# Substitutions in a minibinder against a DUF488 protein

The target was a DUF488 domain-containing protein from the Terrabacteria group.

Target sequence: MGMRSYPQVYSIGHSNHSEMRFIRLLQLHSIEAVVDVRSRPFSKHAPHFNYEHLKNLENEYNIAYYYLGQQLGGFPDDPDVYSETGKVIYERVCQKQYFVDAVNALLLLPHSRIVIMCSEEDPNACHRAKLIAAYLLRHHGVDTKHILSDGSLHSESERQKGHTLSLFEEYSYGTSRKSGRRE

Starting binder: MKKKEFSLTKEEKKLLYKILLRLGPGGQFNIVDIMLSAKHSRFSEEDKAFLRELKEEMYKEYKKKKQ

Computed backbone of the complex, before any changes:
Amino acid sequence: MGMRSYPQVYSIGHSNHSEMRFIRLLQLHSIEAVVDVRSRPFSKHAPHFNYEHLKNLENEYNIAYYYLGQQLGGFPDDPDVYSETGKVIYERVCQKQYFVDAVNALLLLPHSRIVIMCSEEDPNACHRAKLIAAYLLRHHGVDTKHILSDGSLHSESERQKGHTLSLFEEYSYGTSRKSGRRE
Amino acid sequence: MKKKEFSLTKEEKKLLYKILLRLGPGGQFNIVDIMLSAKHSRFSEEDKAFLRELKEEMYKEYKKKKQ
């Protein structure tokens, strides 16, 4: 860990939260800036999460708003990072200059606490964890703190460890421990 | 005694310069403007002066593309 200048990085999924709930979650953790990482910064059913509304966070709540979804989004405009079936290959995204640049820009922002934001409630279902937070941990030693809907925090390192432990526990107890046989 | 100073190193300034220029116009100008106007900023006045110079370079590059 040699990176003392970096912001503390959080993540959040806006889901269908009311604006008030969303702001309360950010304020609970003293967030100074939102970094929107949605490829499309629009929500049809929750228009208070549209780009034109979120731009007002600074004036209303002293929370800066940045859009980096073109570089950090879950559906890049780069055909090189897609499989033959149209799925994004995160390992390829991590090698692209636009992604590396945007992560570095995020880490150089002038705020103590920043949150990367996408739409999905569950970080396990979203590129904010599987791509961005995973990259930050692996390549920069930055352990993203995922803000859950109840306001509690779950770190990316715990998310990865919990997934590994769960898979290991299922293997130890499910296939070989019970009647043992799924061969 | 109101703030902890945070200064970009020379290498961090070089990196930020390259990154913001490569991001190009449009939303990228908003990024620099947001960094300069944000209420909760750890940038020193030297860092902000650097950002103002970078903003000028971005406008020059933008105008070249329009001409």

All structures and binding outcomes here were computed, and none was checked by experiment.

## 1. F6T, A38K, K39Y, R42Y

Together, F6T, A38K, K39Y and R42Y were predicted to destabilize the complex severely. In the starting binder, F6 lay against target S5, and R42 hydrogen-bonded to the target backbone at S5, P110 and H111. Disturbing that network may have hurt, but the candidate could not be placed reliably. The starting design remained the incumbent.

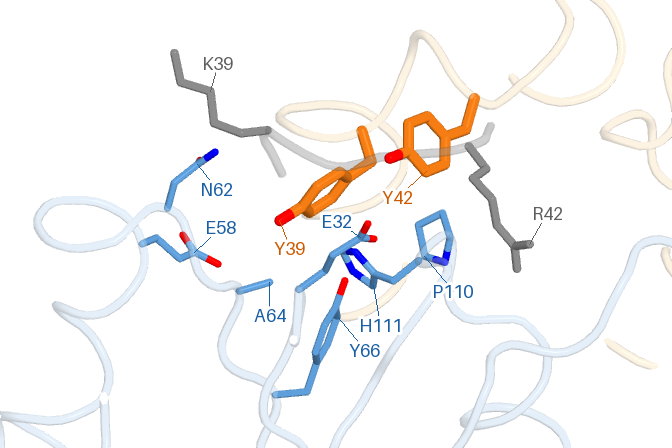
R42Y and K39Y, with old side chains in gray, new ones in orange, and target residues including E58, N62, P110 and H111 in blue. These views use one predicted model apiece and draw its polar contacts as dashes; the description keeps to bonds found in a majority of the models.

## 2. L15F, M35Y

With L15F and M35Y, computed binding went down sharply. Binder L15 had rested on target N104 and L108, and M35 on target L109 and P110. Aromatic rings may have been too bulky there, although no dependable structure emerged to show it.

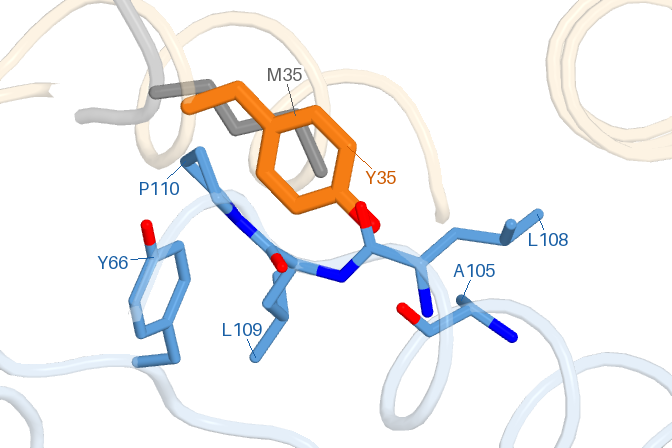
M35Y laid onto the incumbent's pose, near target Y66, L109 and P110.

## 3. F6Y, L16K

The pair F6Y and L16K was expected to reduce affinity greatly. The candidate's placement was uncertain, but binder L16 had touched target L108, and a charged lysine was plausibly a poor partner for that hydrophobic side chain.

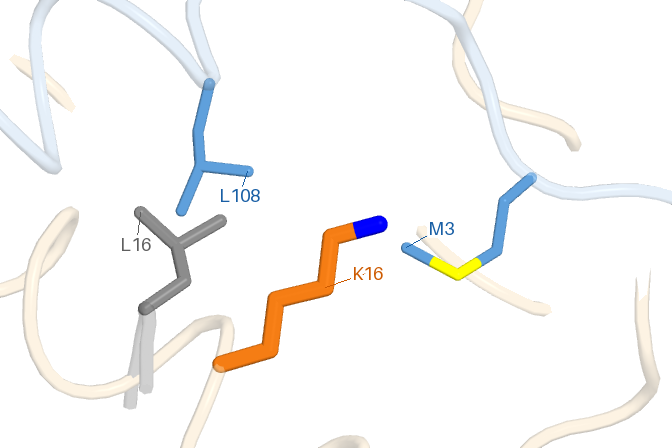
L16K beside target M3 and L108.

## 4. G24D, H40K

G24D and H40K were predicted to stabilize the complex, and this candidate became the incumbent. Like the histidine, binder K40 touched target E32 and hydrogen-bonded through its backbone to target H111, though it lost target N62. Lysine may have complemented the acidic E32 better. Position 24 made no lasting contact before or after, while binder I19 and L23 gained target A105 and A102, respectively. Neither substitution could be credited alone.

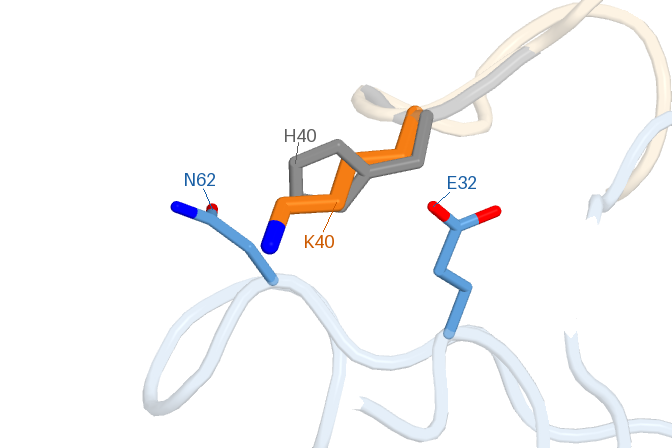
H40K with target E32 and N62.

## 5. F6I, L23Q, F29L, R42H

Combining F6I, L23Q, F29L and R42H was predicted to diminish binding drastically. No trustworthy pose resulted. Histidine probably lacked the reach of binder R42 toward the target backbone, but the contacts of the other replaced residues, including binder F29 with target Y67, were also at stake.

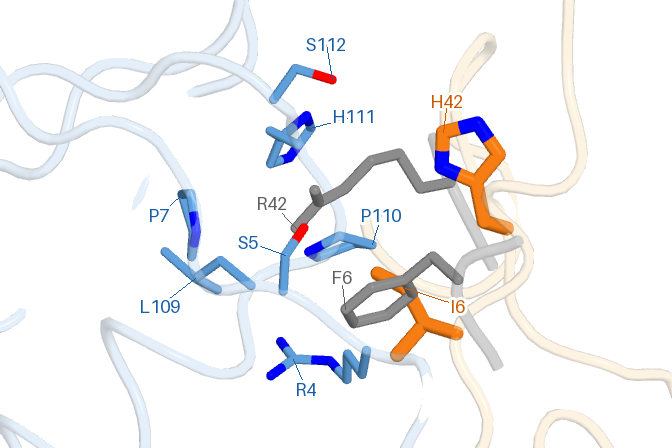
R42H and F6I near target S5, P110, H111 and S112.

## 6. R22Y, L23Q

Computed binding fell steeply with R22Y and L23Q. Binder R22 had formed a salt bridge with target D101 and touched Q97, whereas the uncharged tyrosine found no stable partner. Binder Q23 only grazed D101, where leucine had contacted target Q71, D101 and A102. The binder shifted, losing contacts at target Y66, L108 and P110 while its F6 gained others. The missing salt bridge was a likely contributor.

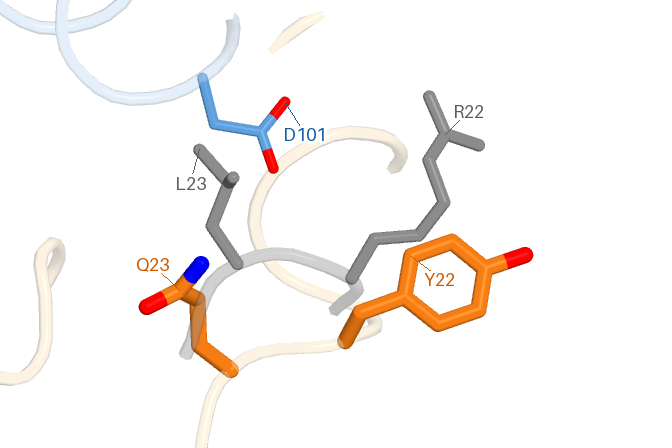
L23Q and R22Y near target D101, with the old binder laid onto the new pose.

## 7. R22K, R42K

R22K and R42K were expected to reduce affinity. Binder K22 lost the salt bridge to target D101, and K42 kept only the backbone-to-backbone hydrogen bond with target P110. Since both substitutions preserved charge, arginine's length and multiple hydrogen-bond donors seemed to matter at one or both sites.

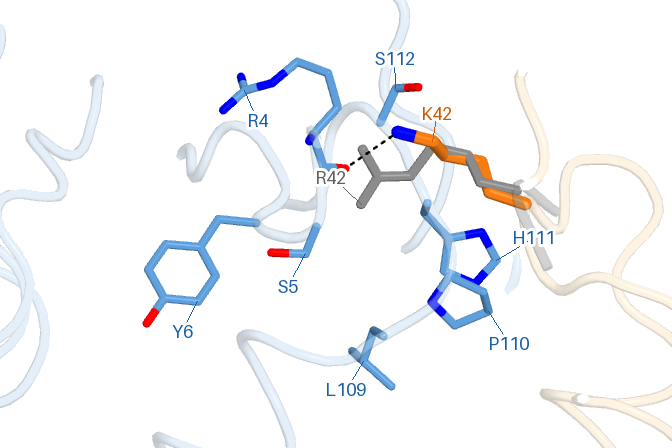
R42K among target S5, P110, H111 and S112.

## 8. I19L, L23T

The candidate carrying I19L and L23T showed a large drop in computed binding. Binder I19 had fitted against target D101, N104 and A105, with L23 nearby. Reshaping both may have spoiled the fit to that helix, but the new arrangement was too uncertain to tell.

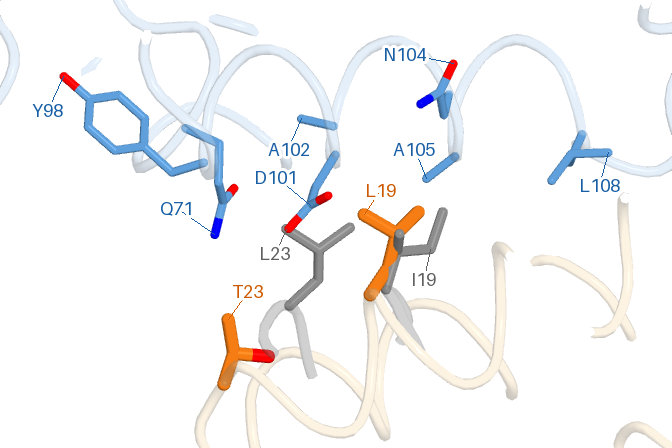
I19L and L23T laid onto the incumbent's pose, near target Q71, D101, N104 and A105.

## 9. I19V, K39R

I19V with K39R was predicted to destabilize the complex. The smaller V19 kept target D101 and A105 but lost N104. Binder R39 retained its backbone hydrogen bond to target E58 while leaning on N62 instead, and binder R42 lost its bonds to target S5 and H111. Thinner packing at position 19 was one possible cause.

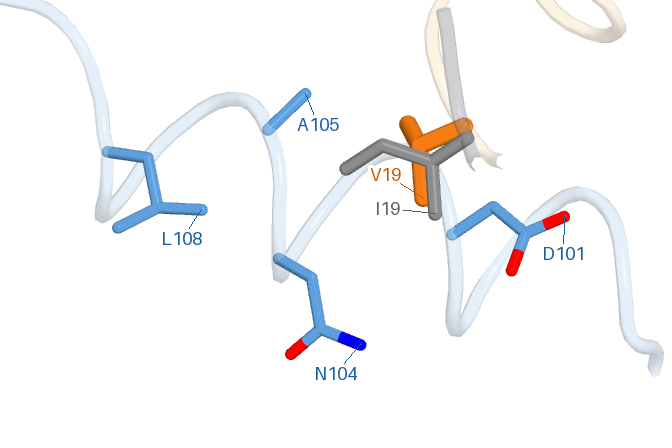
I19V facing target D101, N104, A105 and L108.

## 10. E12D, F29H

E12D and F29H were expected to reduce affinity substantially. Binder D12 still touched target L108, while H29 exchanged the contact with target Y67 for a hydrogen bond from its backbone to target Q71. The binder moved, separating its L15 from target L108 and its I19 from target N104 and A105. Those losses apparently outweighed the contacts gained.

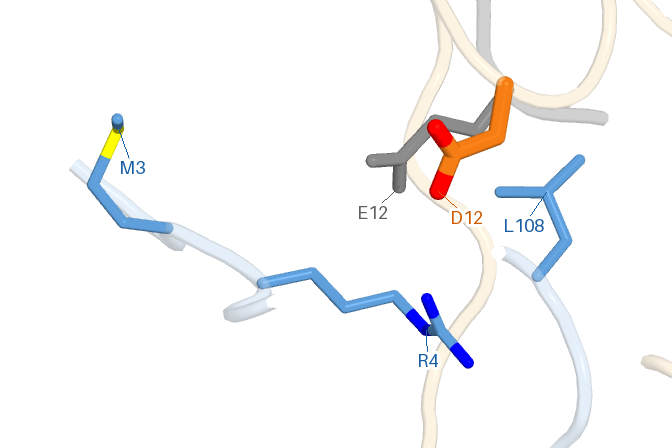
E12D near target M3, R4 and L108.

## 11. L23I, K40M

L23I and K40M left computed binding essentially unchanged, so the incumbent stayed. Binder I23 lost target D101 and A102 but added a hydrogen bond from its backbone to target Q71. M40 still touched target E32, suggesting that a positive charge was dispensable there. Binder R42 again lost its bonds to target S5 and H111, so that loss alone seemed unlikely to explain candidate 9.

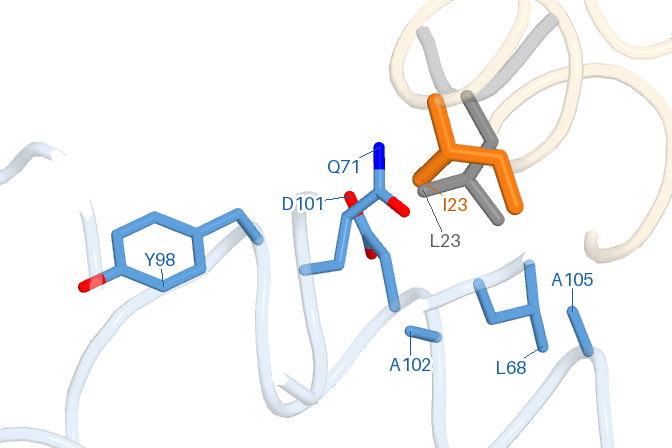
L23I with target Q71, Y98, D101 and A102.

## 12. E12D, R22S, M35F, F43Y

The set E12D, R22S, M35F and F43Y was predicted to diminish binding severely. Without a credible pose, the cause stayed unresolved. Serine could not have replaced the salt bridge from binder R22 to target D101, and F35 may have crowded target P110.

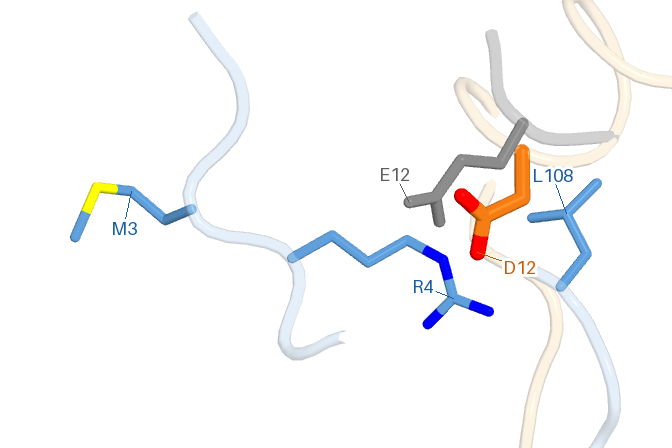
E12D alongside target M3, R4 and L108.

## 13. K39R, S41W

After K39R and S41W, computed binding went far down. Binder S41 had only brushed target P110, whereas tryptophan pressed against both P110 and H111. However, the binder shifted, and its residues 39, 40 and 42 all lost their backbone hydrogen bonds. The bulky ring may have displaced the loop.

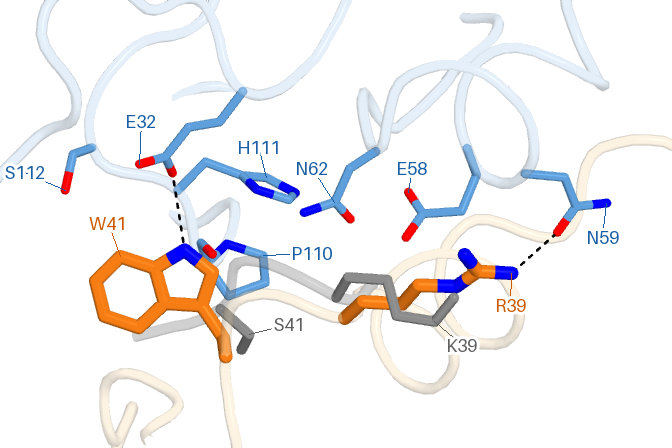
K39R and S41W near target E58, N62, P110 and H111.

## 14. L23M, F29I

L23M plus F29I was predicted to destabilize the complex greatly. Binder M23 retained only target Q71, and I29 lacked the contact that phenylalanine had made with target Y67. Binder I31 also lost target Y66, so looser packing on these neighboring tyrosines may have contributed.

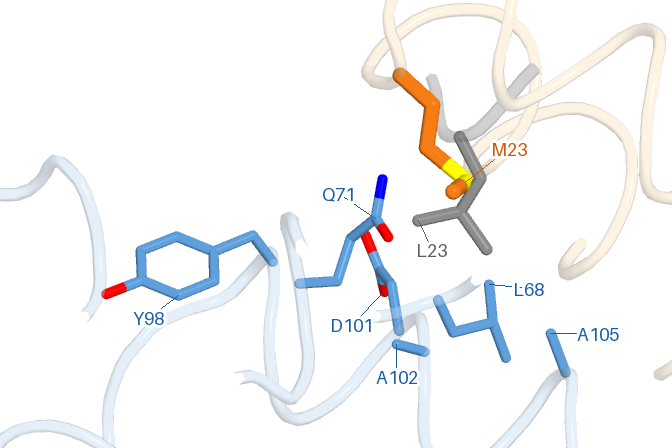
L23M among target Q71, Y98, D101 and A102.

## 15. L23Q, G27Y, N30H, F43Y

L23Q, G27Y, N30H and F43Y were predicted to boost binding, and the candidate became the incumbent. Two previously unengaged binder positions joined the interface in a shifted pose: Y27 lay against target Y51, Y67 and Q70, and H30 touched target K55 and hydrogen-bonded to the backbone of Y65. Binder Q23 traded leucine's packing for a hydrogen bond to target Q71. Y43 kept target P110 and bonded to the backbone of L108, presumably through its hydroxyl. Binder K18 also gained a salt bridge to target D101.

L23Q and F43Y had both appeared in much poorer candidates, making positions 27 and 30 an attractive explanation, though neither was tested alone.

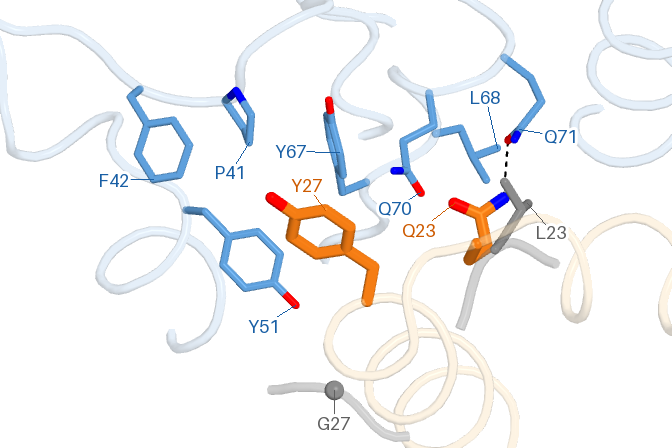
L23Q and G27Y near target Y51, Y67, Q70 and Q71, with the old binder laid onto the new pose.

## What the predictions favored

Candidate 15 was the best design overall, carrying L23Q, G24D, G27Y, N30H, H40K and F43Y, and its interface was predicted with confidence.

Final binder: MKKKEFSLTKEEKKLLYKILLRQDPGYQFHIVDIMLSAKKSRYSEEDKAFLRELKEEMYKEYKKKKQ

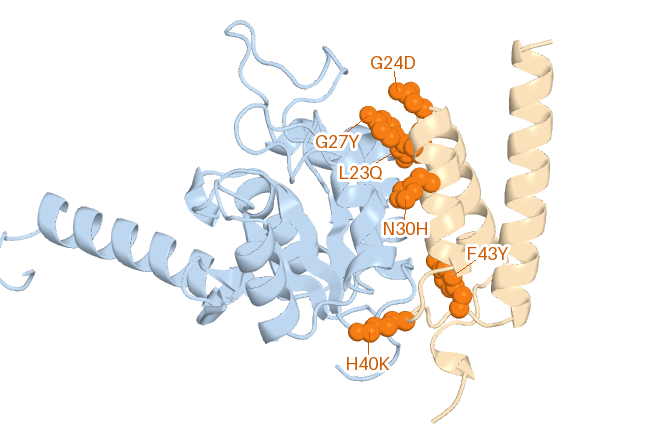
The whole final complex, with the target in pale blue, the binder in pale orange, and side chains that differ from the start as orange spheres.

Along the target helix bearing D101 and L108, the predictions favored aliphatic side chains at binder positions 15, 16 and 19, with K18 and R22 supplying positive charge to D101. Around target Y51 and Y65 to Q71, they favored a combination of aromatic Y27, hydrophobic I31 and I34, and hydrogen-bonding Q23, D24 and H30 on the binder, with D24 reaching target Q70 in the final pose. At target P110, the preferred binder loop had a small residue at 41, arginine at 42 and an aromatic ring at 43, while the backbone of K39 held target E58. Binder positions 23 and 40 accepted different chemistries in some combinations.

Computed binding fell whenever a candidate replaced R22, R42, F29, I19, F6 or K39, shortened E12, charged position 16, or put a ring at 15, 35 or 41. These were the changes to avoid, with the caveat that each came alongside others. Even conservative swaps could be costly, and added bulk seemed most useful where it reached unused target surface.